The target is a thioredoxin-dependent peroxiredoxin.

Target sequence: MSEQQVQLGQQVPDFTLPSSSGEDISLSQFRGQKVIIYFYPKDSTPACTQQACDFRDSSSFFAAKGAAVIGISADDLKSHQKFAGKHSLPFPLLADTEKEVSRLFGVWQLKKMYGREFEGIVRSTFLIDEQGILVKEWRKVKVGGHVDEVLHAISET

Starting binder sequence: NRIIKRLEKMEKQVPKNHRLRYLIFLVIFLVKEIQKGNVPLAFIRYVLRRAKQQLKKSKNKKYKKIFRYLIRVVRKLEKIQEKREKQ

All structures and binding outcomes described here come from prediction, and none has been measured.

## Step 1: F29Y and A42Q

Substituting F29Y and A42Q into the starting design, the first baseline, is predicted to destabilize the complex greatly. In that baseline, Phe29 on binder helix 2 rests against target Phe61, and Ala42 on helix 3 grazes target Asp57. Both replacements add polar groups, but the variant cannot be placed reliably on the target, leaving the cause unclear.

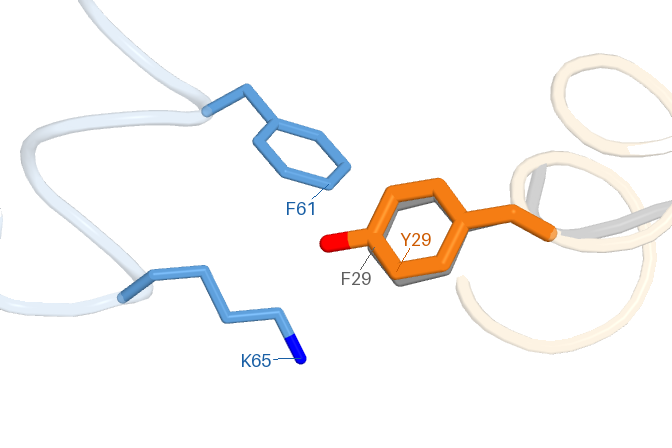
F29Y near target Phe61 and Lys65, overlaid on the baseline pose, with the old side chain gray, the new one orange and target residues blue. Throughout, dashed lines are the polar contacts of just the one model drawn; the text follows the consensus of the predictions, so the two can differ.

## Step 2: F29Y and K65R

Paired with K65R, F29Y comes out far behind in the prediction. The binder's Lys65, on helix 4, has no lasting contact with the target, and arginine preserves its charge. Again no dependable binding mode emerges. Tyr29 is common to both variants, but it has not been tested alone.

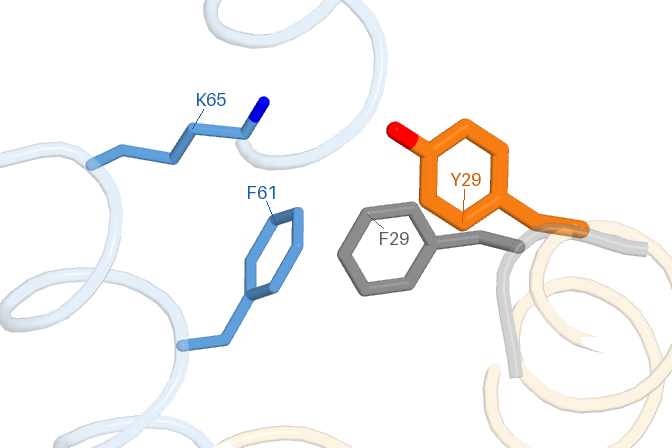
F29Y beside target Phe61 and Lys65.

## Step 3: R19L and F25K

With R19L and F25K, the modelled interaction gets much weaker. On binder helix 2, Arg19 hydrogen-bonds to the backbone of target Gly144 and lies against Gly145, while Phe25 covers target His152 and Ser155. Leucine cannot make that side-chain bond, and lysine replaces a ring with a flexible, charged chain. Either change might explain why the variant's position is uncertain.

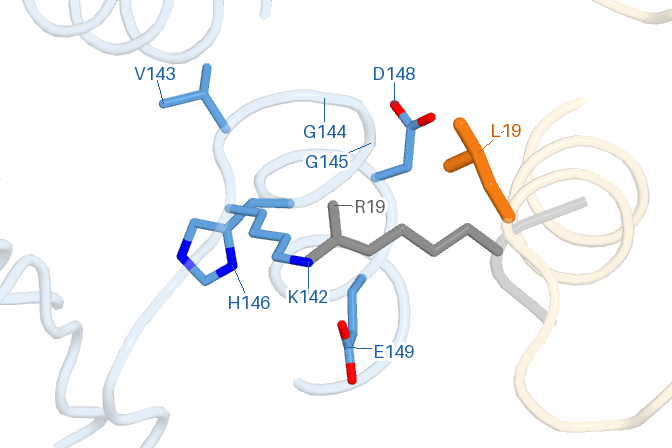
R19L overlaid on the baseline pose, near target Gly144, Gly145 and Asp148.

## Step 4: P40E and A42M

The predicted effect of P40E with A42M is strongly negative, and the binding mode is unresolved. Pro40, in the binder loop before helix 3, ordinarily touches target Ser60. Glutamate may loosen that loop, while methionine may be a poor neighbour for the charged target Asp57.

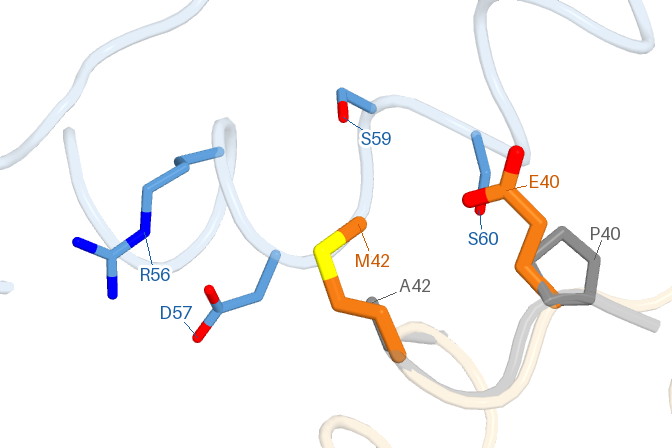
P40E and A42M overlaid on the baseline pose, near target Arg56, Asp57 and Ser60.

## Step 5: Y46K and R49P

Y46K and R49P leave the design far behind in the prediction, without a credible placement. On binder helix 3, Tyr46 lies against target Asp54 and Asp57 and hydrogen-bonds to Asp148, while Arg49 forms a salt bridge with Asp57. Lysine could suit these acids but lacks the ring. Proline removes a positive charge and probably distorts the helix.

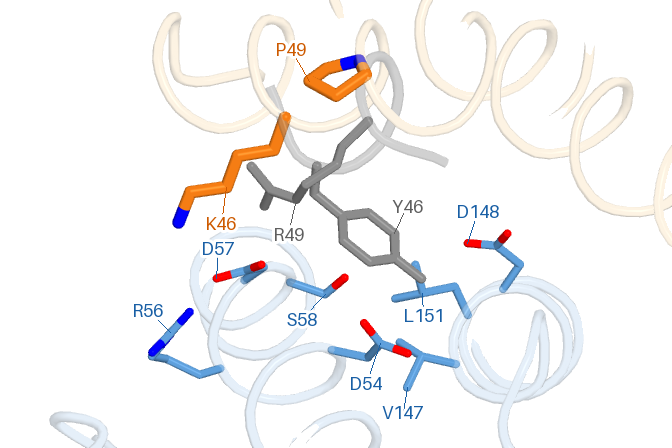
Y46K and R49P near target Asp54, Asp57 and Asp148.

## Step 6: Y46I and R50N

Y46I and R50N are predicted to destabilize the complex severely. In the baseline, binder Tyr46 and Arg50 converge on target Asp148, through a hydrogen bond and a salt bridge respectively. Isoleucine has no hydroxyl, and asparagine is short and neutral. The variant has no settled position, plausibly because this aspartate loses its partners.

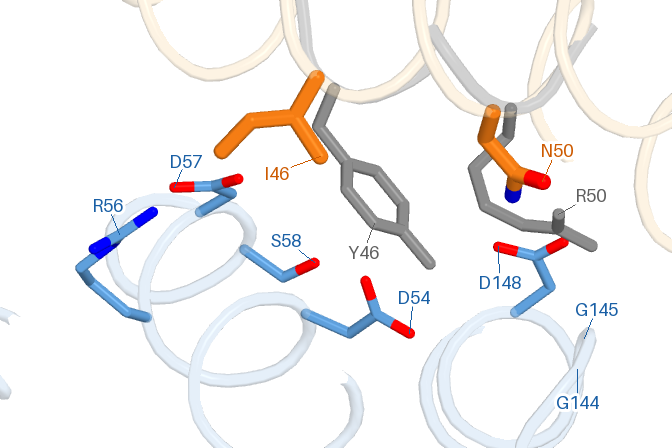
Y46I and R50N overlaid on the baseline pose, near target Asp54, Asp57 and Asp148.

## Step 7: R21Y and F29Y

With R21Y and F29Y, the modelled interaction gets much stronger. Arg21, on binder helix 2, had no persistent target contact, whereas Tyr21 lies against target His152, giving it another aromatic neighbour. Tyr29 keeps the contact with target Phe61, so tyrosine is acceptable there in this setting. The new histidine contact is a plausible source of the gain, although neither substitution is isolated. Both enter the new baseline.

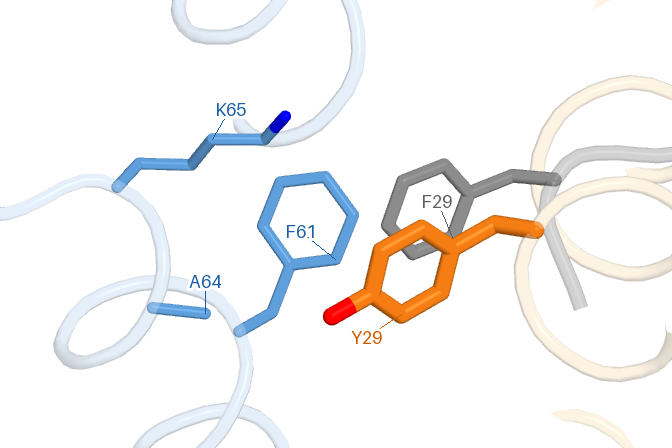
F29Y beside target Phe61, Ala64 and Lys65.

## Step 8: K12R and A42Q

K12R and A42Q bring the design out ahead in the prediction. Position 12, on binder helix 1, holds no regular target contact with either residue. Gln42, however, rests against target Asp57 and hydrogen-bonds to it, where alanine only brushed it. An amide that reaches the carboxylate could explain the improvement, though an indirect contribution from Arg12 remains possible. Both substitutions are carried forward, including the A42Q that was part of the setback in step 1.

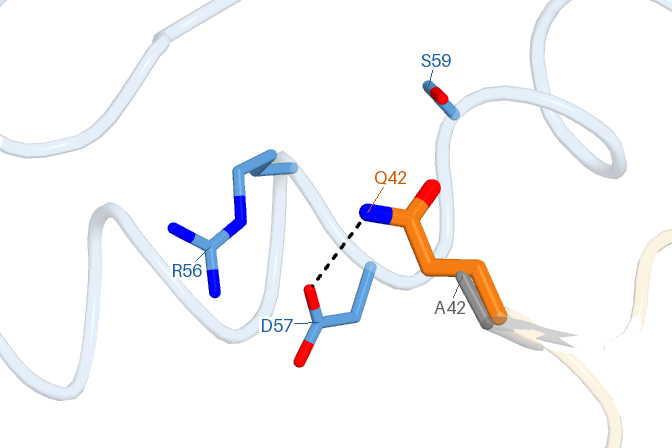
A42Q near target Arg56, Asp57 and Ser59.

## Step 9: Y29F and Q42R

For Y29F with Q42R, the predicted effect is negative. Binder Phe29 meets target Phe61 just as tyrosine did. Arg42 forms a salt bridge with target Asp57, but also brings its positive charge close to target Arg56. Repulsion there may outweigh the new ion pair, which would make neutral glutamine the better match for this mixed-charge patch. The baseline stands.

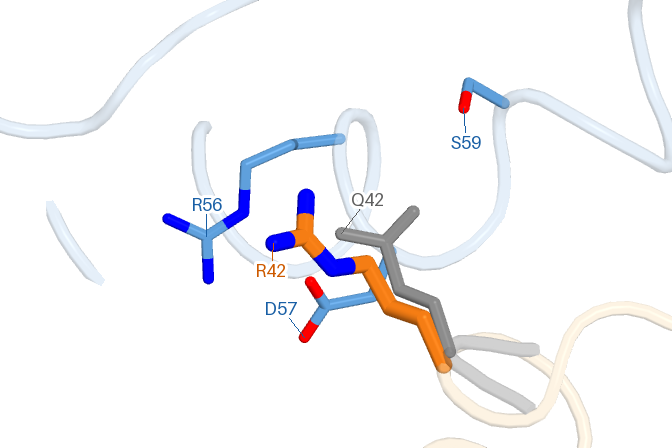
Q42R near target Arg56, Asp57 and Ser59.

## Step 10: R49S and R50H

R49S together with R50H is predicted to destabilize the complex sharply. In the current baseline, binder Arg49 forms salt bridges with target Asp54 and Asp57, and Arg50 pairs with Asp148. Serine and histidine are shorter and largely uncharged. Losing charge complementarity along helix 3 probably explains why no convincing arrangement is found.

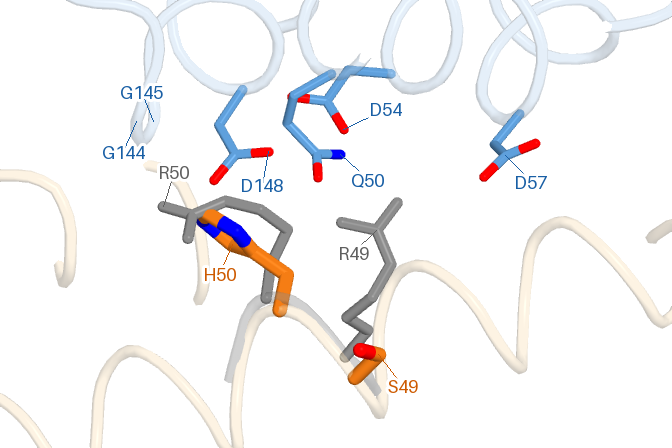
R49S and R50H overlaid on the baseline pose, near target Asp54, Asp57 and Asp148.

## Step 11: Y29F and P40D

Y29F and P40D come out about level with the baseline in the prediction. Binder Phe29 touches target Ala64 and Lys65 as well as Phe61, and Asp40 replaces proline's contact with target Ser60 by a hydrogen bond. Unless the effects cancel, neither the Tyr29 hydroxyl nor the proline ring seems essential. The substitutions are not retained.

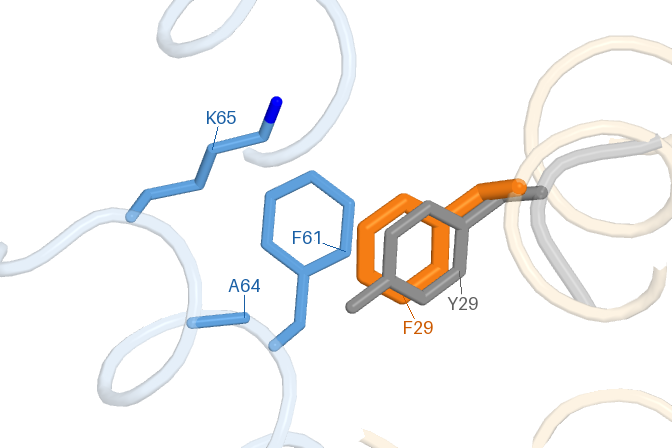
Y29F beside target Phe61, Ala64 and Lys65.

## Step 12: R19E and F25Y

The modelled interaction gets far weaker with R19E and F25Y, and the binder's placement becomes doubtful. Glutamate cannot donate arginine's hydrogen bond to target Gly144, and it adds negative charge near target Asp148 and Glu149. Binder Phe25 contacts target Phe61, His152 and Ser155 in this baseline, and an added hydroxyl might fit poorly among them.

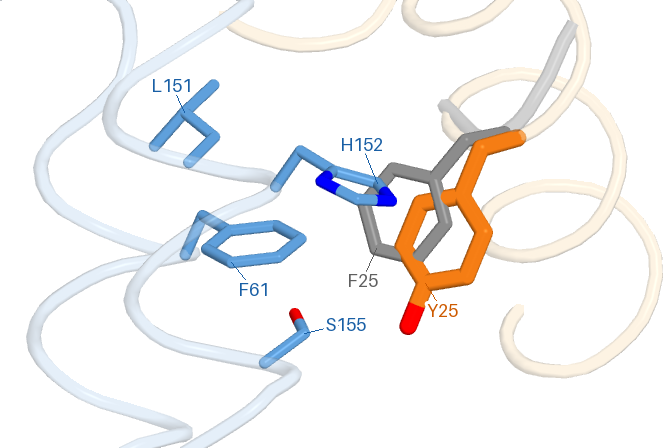
F25Y overlaid on the baseline pose, near target Phe61, His152 and Ser155.

## Step 13: Y29W and F43Q

Y29W with F43Q has a large negative predicted effect. Phe43, on binder helix 3, normally sits against target Ser58, Phe61 and Leu151, a mostly hydrophobic surface that glutamine would cover poorly. Tryptophan at binder position 29 may also be too bulky beside target Phe61. Without a trustworthy model of the complex, both explanations remain tentative.

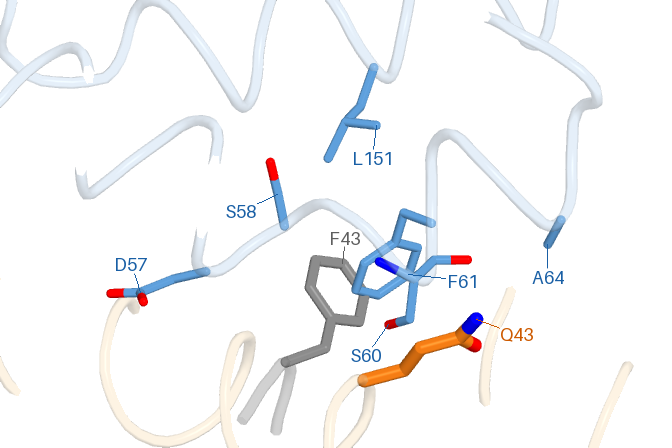
F43Q near target Ser58, Phe61 and Leu151.

## Step 14: R19I and Y21E

R19I and Y21E put the design far behind in the prediction. Neither new residue keeps a stable hold on the target. The binder loses the contacts of Arg19 with the target's Gly144–Gly145 loop and that of Tyr21 with target His152. These losses suggest that the long donor and the aromatic ring are useful, without showing which matters more.

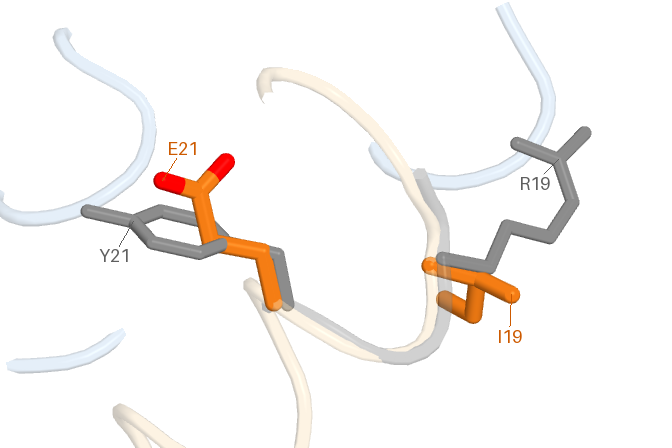
R19I and Y21E, with the baseline binder overlaid on the new pose and no target residue close enough to be drawn.

## Step 15: Y21A and R50K

Y21A and R50K are predicted to destabilize the complex substantially, leaving its geometry uncertain. Alanine removes the binder ring that meets target His152. Lysine preserves the charge facing target Asp148, but lacks arginine's flat, branched hydrogen-bonding group. Because the ring is lost at the same time, lysine cannot be judged separately.

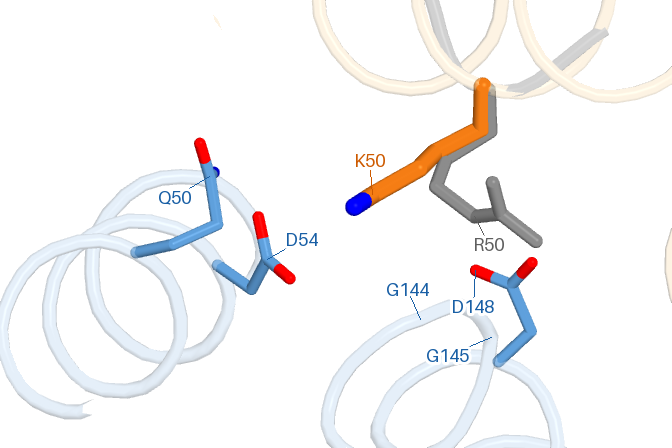
R50K overlaid on the baseline pose, near target Asp54, Gly145 and Asp148.

## Step 16: Y22F and L23E

Under Y22F and L23E, the modelled interaction gets much weaker, and no reliable orientation is obtained. Tyr22, on binder helix 2, lies across target Asp148, Glu149 and His152 and hydrogen-bonds to Glu149. Phenylalanine lacks the hydroxyl for that bond. Binder Leu23 only skims target Asp148, but glutamate there could be repelled by it.

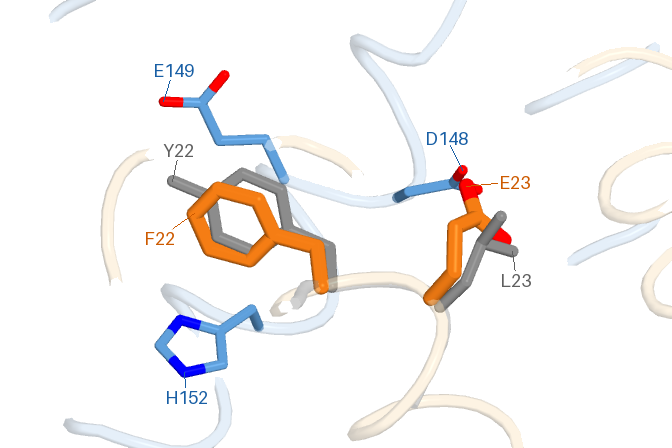
Y22F and L23E overlaid on the baseline pose, near target Asp148, Glu149 and His152.

## Step 17: L23P and L26V

The predicted effect of L23P and L26V is heavily negative. Binder Pro23 grazes target Asp148 as leucine did. Leu26 fitted against target Asp148 and Leu151, whereas the shorter Val26 only just reaches Leu151. Elsewhere, binder Phe25 loses its contact with target Phe61, and Arg50 no longer fits closely against Asp148. A proline-induced distortion of helix 2, a gap left by valine, or both could account for this wider loosening.

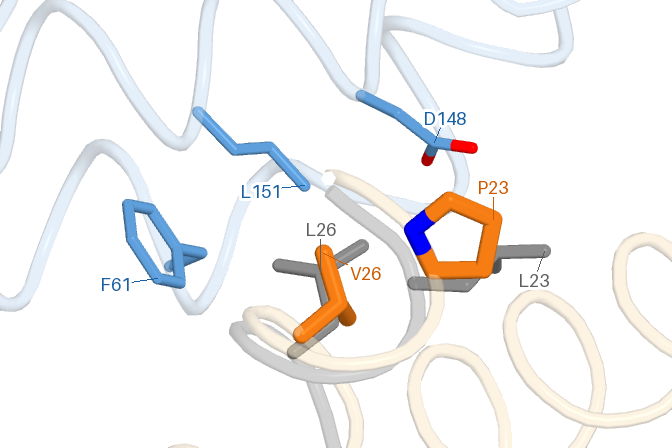
L23P and L26V near target Phe61, Asp148 and Leu151.

## The resulting design

The best design is the baseline from step 8, carrying K12R, R21Y, F29Y and A42Q. It comes out far ahead of the starting design in the prediction, and its interface is modelled with confidence.

Final binder sequence: NRIIKRLEKMERQVPKNHRLYYLIFLVIYLVKEIQKGNVPLQFIRYVLRRAKQQLKKSKNKKYKKIFRYLIRVVRKLEKIQEKREKQ

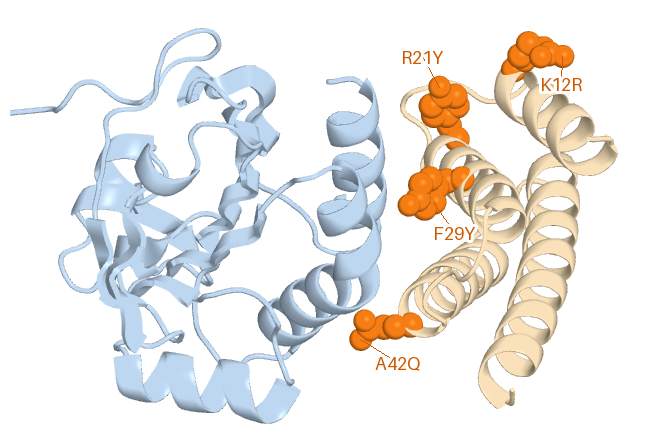
The whole final complex, with the target pale blue, the binder pale orange and the side chains that differ from the start as orange spheres.

## What the predictions favor

Because every step combines substitutions, preferences at single positions are inferences. The predictions favor aromatic and hydrophobic cover for target Phe61, Leu151 and His152. Binder Tyr21, Tyr22 and Phe25 surround the histidine, Leu26 and Phe43 meet the leucine, and Phe25, Phe43 and either tyrosine or phenylalanine at position 29 meet Phe61.

The target's acidic residues appear to need cations and hydrogen-bond donors: binder Arg49 for Asp54 and Asp57, Tyr46 and Arg50 for Asp148, and Tyr22 for Glu149. Binder Arg19 provides a long donor for the backbone of target Gly144. At binder position 42, neutral glutamine is favored, reaching target Asp57 without placing a like charge beside Arg56. Position 40 seems to accept proline or aspartate against target Ser60.

The predictions argue against replacing the binder's interface arginines, removing its aromatic rings or shortening Leu26. They also discourage proline within helices 2 and 3, and acidic side chains near target Asp148 and Glu149.